Biochemist: How does a binder cover a patch where greasy side chains lie among charges and backbone groups, without leaving a polar group buried and unpaired? That is the problem posed by this MTH865-like family protein from Euryarchaeota.

The target sequence, possibly a single domain, is: MSVKEDIRTQIIRELKHAKFPIDTPEKLLGSFPDGGQTTCRSGDIVLTVQDASKIIKPNDFPFKSSQEVAKVIVDRAGL

The starting nanobody is: DVQLVESGGGLVQPGGSLRLSCAASESISDWKVAAWYRQGPGEQRELVAVIQDESNPNYADSVKGRFTISRDNAKNMVYLLMSNLRPEDTAVYYCNRFLRLPWGQGTQVTVSS

A model of the two together, with the target as the first chain:
């Protein structure tokens, strides 16, 4: 499994109980079990949700699914 | 592989300012996100600032209002202007694409009276 797919899968899993749509940065962070401290790891990559939130743009909202959140993060990070 | 050369670090008193520069050996125009990280003594490397294009910066809470990231895609340069420096800003500073290898050697910033 590639680093990209591994991180995508972890983001989707961590959002398993999230309520969609997610329409603000505050709601996005609050949708993860440990908020901004929620961490995804693959190989040498350690990605916290707080760091991932720094590459989210206002126009990305609202997110309609966990798959959409994961796609934006992994694509925007260039993984 | 890309070569990254960070510069502009040094010893500075609290409240002082420094401007860090990062020269990349490749065009950075394809970098979706350019970033500065830092690693303090005995600490893990942490994200300090990101910029997604020339006008969309974002910062770690600890440096908001004090640091400014910028990028010049035409010159293949990324910059970090640091002001009102504090002892806790002491670290080796690294630039890179977001979450990518390899890392450069970094540039040491020491904030001490």
């Amino acid at each position: 499994m590639s680093v990209k797919e591994d991180i995508r899968t972890q983001i989707i899993r961590e959002l398993k109980h999230a309520k969609f749509p997610i329409d603000t940065p505050e709601k996005l962070l609050g949708s993860f079990p440990d908020g901004g401290q929620t961490t995804c790891r693959s190989g040498d990559i350690v990605l916290t949700v707080q760091d991932a939130s720094k590459i989210i743009k206002p126009n990305d909202f609202p997110f309609k699914s966990s798959q959409e959140v994961a796609k934006v993060i992994v694509d925007r990070a260039g993984l | 592989d890309v070569q990254l050369v960070e510069s502009g670090g040094g010893l500075v008193q609290p409240g002082g300012s420094l401007r860090l520069s990062c020269a990349a050996s490749e065009s950075i125009s394809d970098w979706k996100v350019a970033a500065w990280y830092r690693q303090g003594p005995g600490e893990q490397r942490e994200l300090v600032a990101v910029i997604q294009d020339e006008s969309n910066p974002n910062y770690a809470d600890s440096v908001k209002g004090r640091f400014t990231i910028s990028r010049d895609n035409a010159k293949n340069m990324v910059y970090l202007l640091m002001s009102n420096l504090r002892p806790e800003d002491t670290a080796v500073y690294y630039c890179n694409r977001f979450l990518r290898l390899p890392w450069g050697q970094g540039t040491q910033v020491t904030v001490s009276s």

Structural biologist: Every structure and effect on binding here is a computed prediction, not a measurement. Numbering runs sequentially along each chain, with no antibody scheme. Initially, the binder's CDR1 meets target I55 and D75, CDR2 lies along target K54, I55 and K57, and CDR3 reaches target I45, L47, A77 and G78.

Biochemist: Is a candidate with K32H in CDR1 and Q52Y in CDR2 an upgrade or a downgrade?

Structural biologist: A large predicted downgrade. Binder K32 hydrogen-bonds to the backbone of target D75, and Q52 to target R76 and the I55 backbone. Rings may struggle to replace those flexible polar chains, but the variant cannot be placed reliably, so its contacts are unknown.

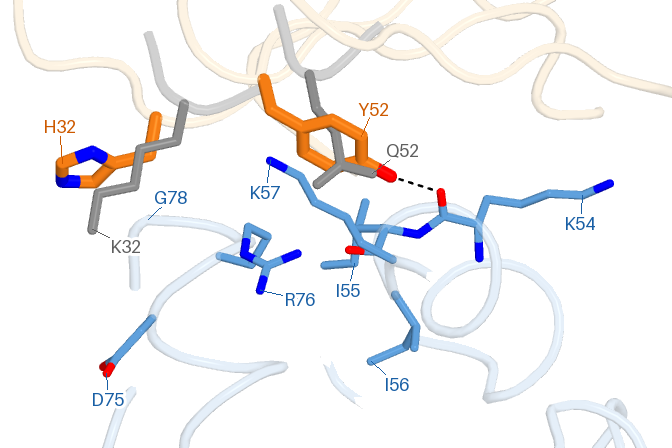
Q52Y and K32H near target I55, K57, D75 and R76, with old side chains in gray, new ones in orange and target residues in blue. Here and below, any dashes link polar atoms that lie close in one sampled model; the text follows the consensus of the predictions, so the two can differ.

Biochemist: Is Q52S, with R100Y in CDR3, bad news for binding?

Structural biologist: Yes, predicted binding suffers badly. Serine is probably too short for glutamine's contacts, and tyrosine may not reproduce the hydrogen bond from binder R100 to the target's G78 backbone. No dependable arrangement emerges to tell these explanations apart.

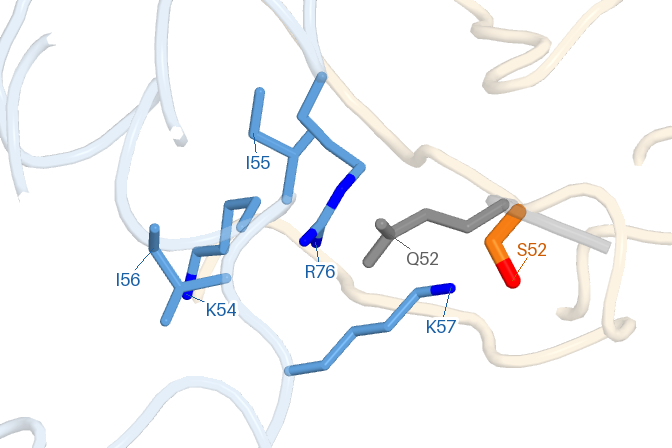
Q52S, laid onto the earlier design's pose, beside target I55, K57 and R76.

Biochemist: Do D53G and Y59R, both in CDR2, do anything to binding?

Structural biologist: They weaken it in the prediction, and the docking becomes uncertain. Binder D53 only grazes target K57, while Y59 bonds to target K54 through its backbone, which arginine also has. Added positive charge near those lysines could be unwelcome, but that is an inference.

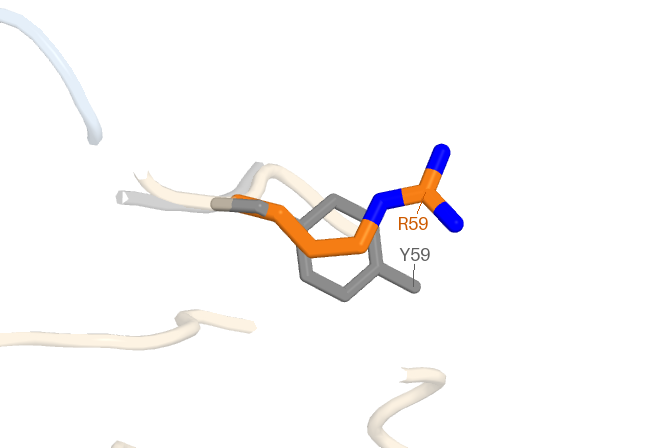
Y59R, with no target residue close enough to be drawn.

Biochemist: How would binding shift with Y59N and, in CDR3, F98M?

Structural biologist: It would likely weaken. Binder F98 rests against target L47, I55 and A77, a hydrophobic cluster that a broad ring may cover better than a flexible methionine. With no trustworthy model of this complex, Y59N remains a suspect too.

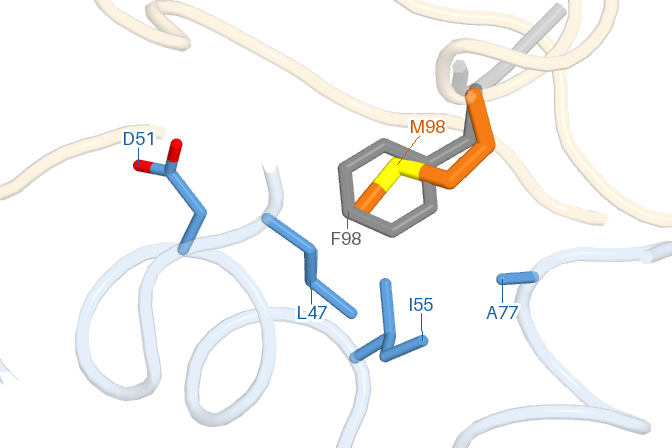
F98M among target L47, D51, I55 and A77.

Biochemist: Would V33W in CDR1 with L101R in CDR3 be a step up or down?

Structural biologist: A big step up, as modelled, and it becomes the best design so far. Binder V33 touches target I55; tryptophan also reaches A77 and hydrogen-bonds to the R76 backbone. Binder L101 hardly meets target D44, whereas R101 lies against D44 and V46, bonds to the G43 backbone and pairs backbone to backbone with D44. Arginine seems suited to this acidic loop, though credit cannot be divided between the edits. Binder L99 also gains a backbone bond with target V46, while V50 and Q52 lose some packing.

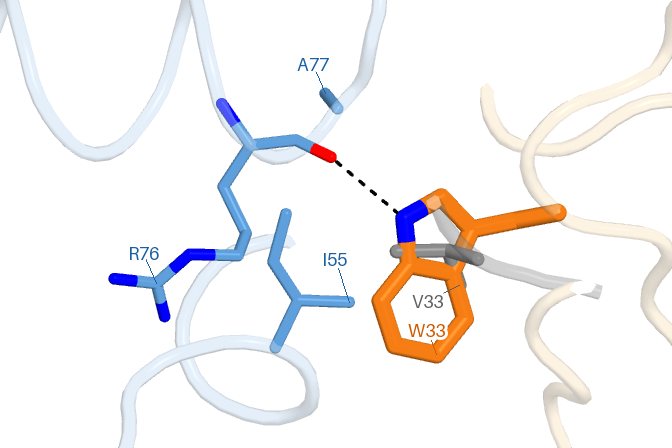
V33W beside target I55, R76 and A77.

Biochemist: On that design, do D53N and N58D in CDR2, plus L99G in CDR3, spell trouble?

Structural biologist: Yes, computed binding drops. Binder position 53 stays clear of the target. Binder N58 hydrogen-bonds to the backbone of target K54, but D58 barely reaches that residue, perhaps because aspartate lacks the amide donor. G99 keeps the bond with target V46 and gives up contact with L47. Any of these edits could be responsible.

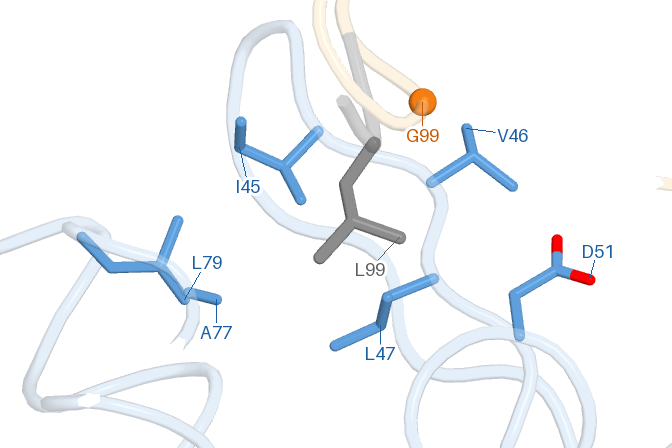
L99G near target I45, V46 and L47.

Biochemist: Do the CDR3 edits F98L and R100H make any difference?

Structural biologist: They greatly weaken predicted binding. In the best design so far, binder F98 covers target D51 and I55, and R100 leans on target I45. The shorter replacements might leave gaps, although the variant's position is too uncertain to show that.

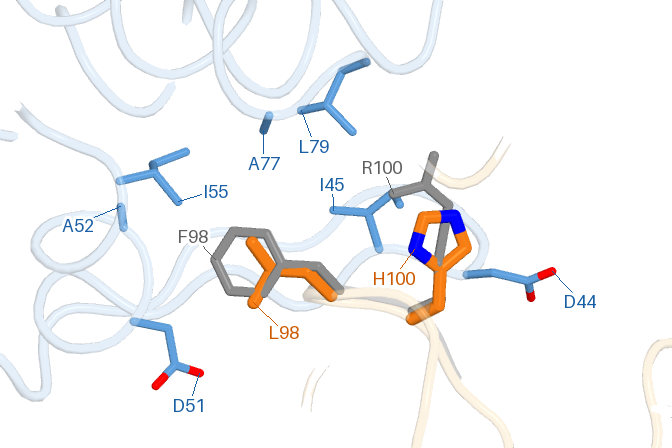
R100H and F98L near target I45, D51 and I55.

Biochemist: What would happen with V50P in CDR2, together with L99A and R100V?

Structural biologist: Binding would likely fall sharply. Binder position 50 only brushes target K54 either way, and A99 preserves leucine's contacts. V100, however, scarcely reaches target I45, and binder R101 and K32 lose their bonds to the target's G43 and R76 backbones. Proline could also distort the binder's strand, so the cause stays open.

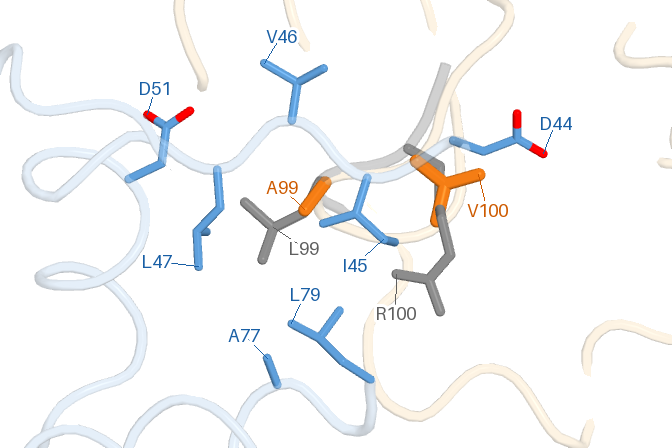
L99A and R100V beside target D44, I45, V46 and L47.

Biochemist: Upgrade or downgrade for K32L, Y59E and R100L?

Structural biologist: A steep predicted downgrade, with no settled binding mode. Leucine cannot donate the hydrogen bonds that binder K32 makes to the target's D75 and R76 backbones, and it offers less reach than R100 beside target I45. Binder Y59 is only marginally in contact here, so its part is unclear.

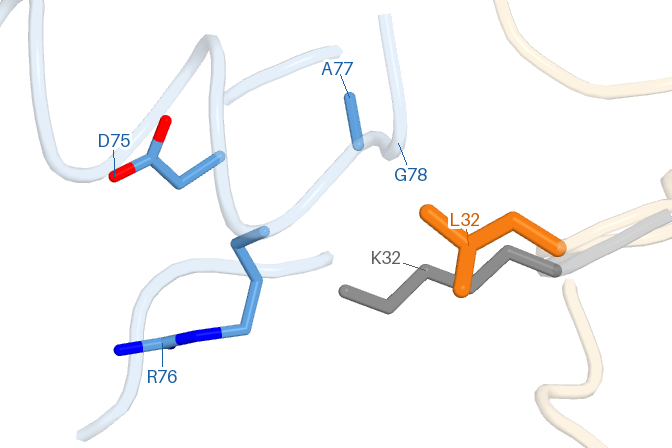
K32L, laid onto the earlier design's pose, near target D75, R76 and G78.

Biochemist: Is L99G by itself bad news?

Structural biologist: No, good news: predicted binding rises, making this the best design so far. The binder loses leucine's contact with target L47 but keeps the backbone bond with V46. Elsewhere, binder D61 gains a salt bridge to target K54, and Y59 regains its backbone bond to that lysine. Removing the side chain may let the binder settle more favorably. It also suggests that D53N, N58D or both caused the earlier loss.

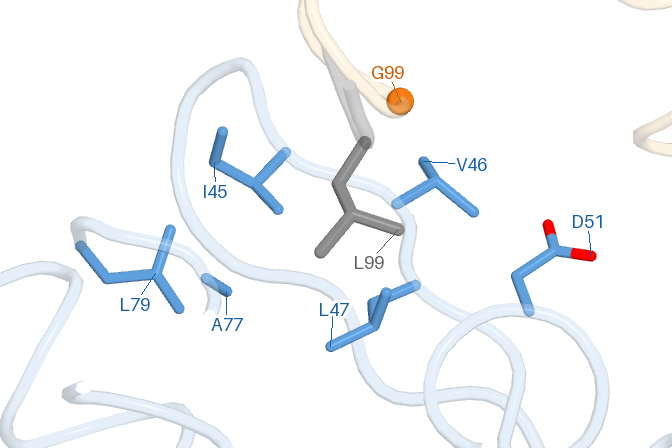
L99G near target V46, L47 and D51.

Biochemist: With that glycine kept, do the CDR2 edits Q52L, S55G and N56S change anything?

Structural biologist: Yes, modelled binding is much weaker. Binder Q52 just skims target K57, and none of the replacements holds a steady contact. Yet binder Y59 and D61 both lose their bonds to target K54. The edited residues' own contacts don't explain this; a change in loop shape might.

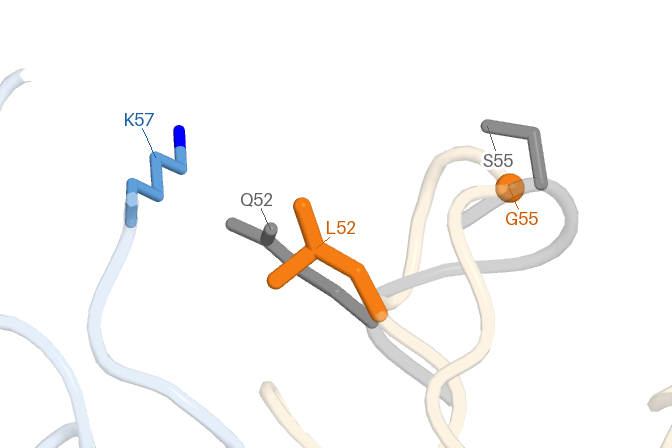
Q52L and S55G near target K57.

Biochemist: How would binding respond to N58W and R101Y?

Structural biologist: It would likely weaken a great deal. Binder R101 has a salt bridge to target D44 by this point, which tyrosine cannot form, and tryptophan is a bulky substitute for N58 against the target's K54 backbone. Both are plausible causes, but the candidate has no credible placement.

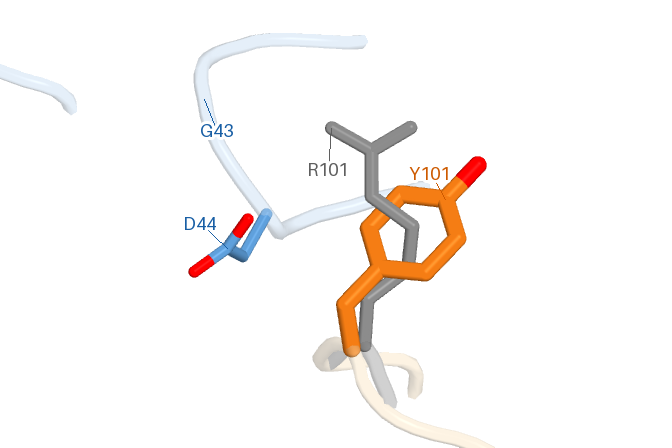
R101Y, laid onto the earlier design's pose, beside target G43 and D44.

Biochemist: Are R100M and R101G an improvement or a setback?

Structural biologist: A major predicted setback, and the fit is unresolved. Methionine might mimic the binder's R100 stalk against target I45, but glycine leaves no side chain for target D44. Together the edits strip CDR3's positive charge from beside an acidic loop.

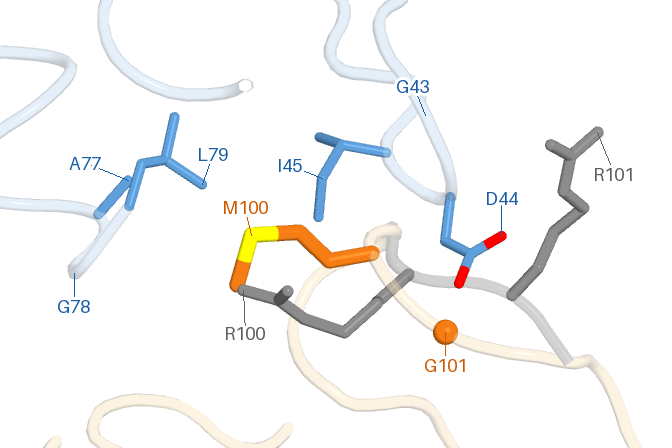
R100M and R101G, laid onto the earlier design's pose, near target G43, D44 and I45.

Biochemist: Should we worry about K32L, G99S and R101L?

Structural biologist: Yes, expected binding falls heavily. The leucines remove the binder's side-chain donors for the target's D75, R76 and G43 backbones, along with the charge facing D44. Serine could in principle keep the backbone bond to target V46, but the model is too unsure to say.

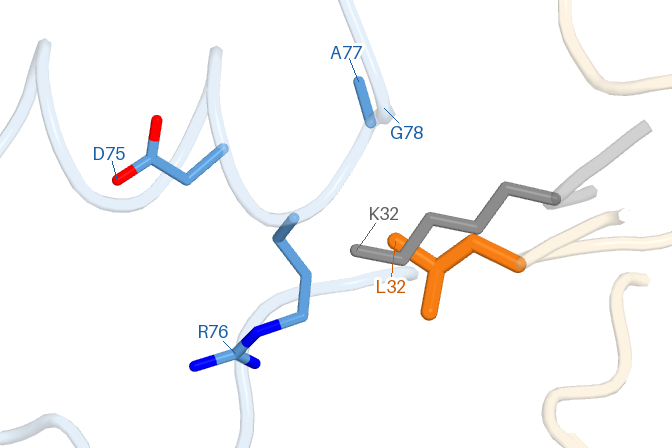
K32L near target D75, R76, A77 and G78.

Biochemist: Do K32D, N58A and R100V have any effect?

Structural biologist: They weaken computed binding severely, leaving no clear geometry. Aspartate puts negative charge where binder K32 meets backbone oxygens of target D75 and R76. Alanine cannot make the binder's N58 hydrogen bond, and valine shortens the reach toward target I45. These costs cannot be separated.

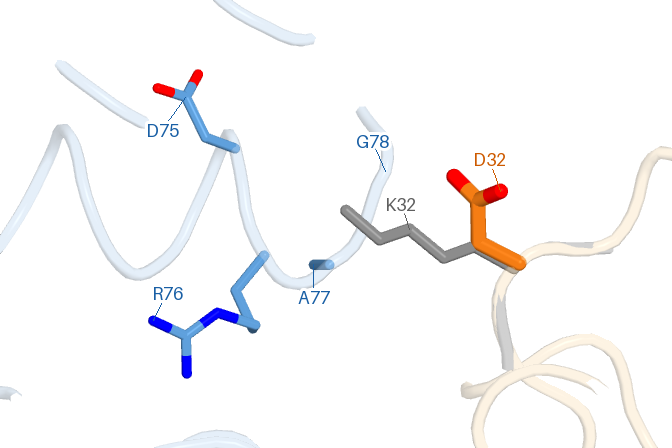
K32D, laid onto the earlier design's pose, near target D75 and R76.

Biochemist: How would binding shift with W33V, Q52L and N56S?

Structural biologist: It would probably strengthen, and this becomes the best design so far. Back to valine, binder position 33 retains target I55 but releases R76 and A77. Binder L52 now nestles against I55 and R76, where glutamine only skimmed K57, and S56 makes no steady contact. Binder K32 loses its hydrogen bonds, while V50 regains target K54 and R100 bonds to the target's G78 backbone again.

Q52L and N56S also appear in the weaker candidate with W33 and S55G. Perhaps removing tryptophan makes room for leucine, or perhaps S55G is the problem there.

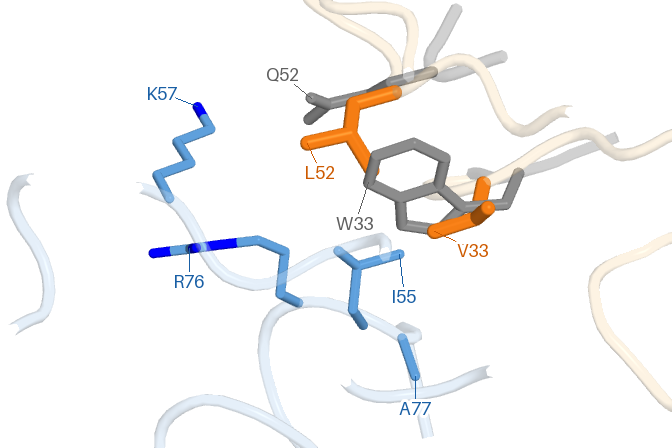
W33V and Q52L near target I55, K57, R76 and A77.

Biochemist: On that background, is V50E an upgrade or a downgrade?

Structural biologist: A large predicted downgrade, from this edit alone. Binder V50 sits against target K54, so glutamate might seem a natural partner. But valine probably touches the lysine's hydrocarbon stalk, where a charge would be costly to bury. That remains an inference, since the variant finds no convincing position.

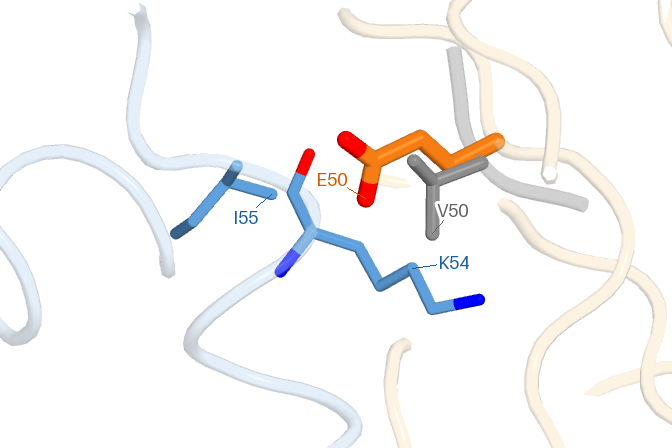
V50E beside target K54 and I55.

Biochemist: Which design comes out best overall?

Structural biologist: The one carrying Q52L, N56S, L99G and L101R. Its interface is confidently modelled, and its predicted binding is far better than at the start.

Its sequence is: DVQLVESGGGLVQPGGSLRLSCAASESISDWKVAAWYRQGPGEQRELVAVILDESSPNYADSVKGRFTISRDNAKNMVYLLMSNLRPEDTAVYYCNRFGRRPWGQGTQVTVSS

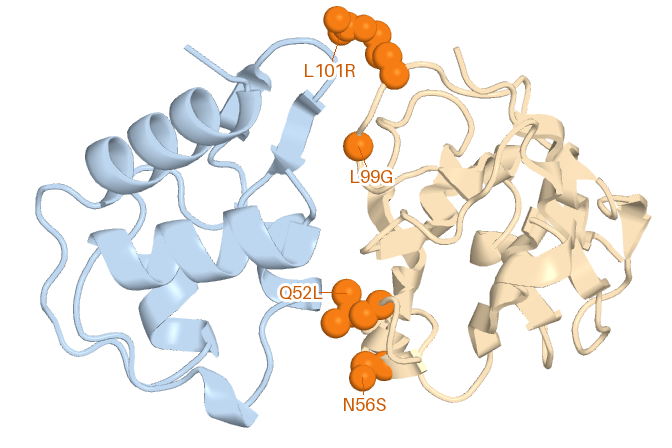
The whole final complex, with the target pale blue, the binder pale orange and side chains that differ from the start as orange spheres.

Biochemist: What does this target want from a binder?

Structural biologist: The predictions favor a hydrophobic center with polar anchors around it. Binder F98 covers target L47, I55 and A77, with compact, greasy V33 and L52 also meeting I55. In CDR3, they favor glycine at 99, bonding through its backbone to target V46, and long, positive side chains next to it: R100 for target I45 and G78, and R101 for target G43 and D44.

Target K54 is best served by nonpolar contact from binder V50 and framework L47, hydrogen bonds from N58 and the Y59 backbone, and a salt bridge from D61. Binder E54 similarly pairs with target K57.

The clearest thing to avoid is glutamate at binder position 50. Every candidate replacing K32, N58, F98, R100 or R101 also fares worse in the predictions, but always alongside other edits, so the case for keeping each is less certain.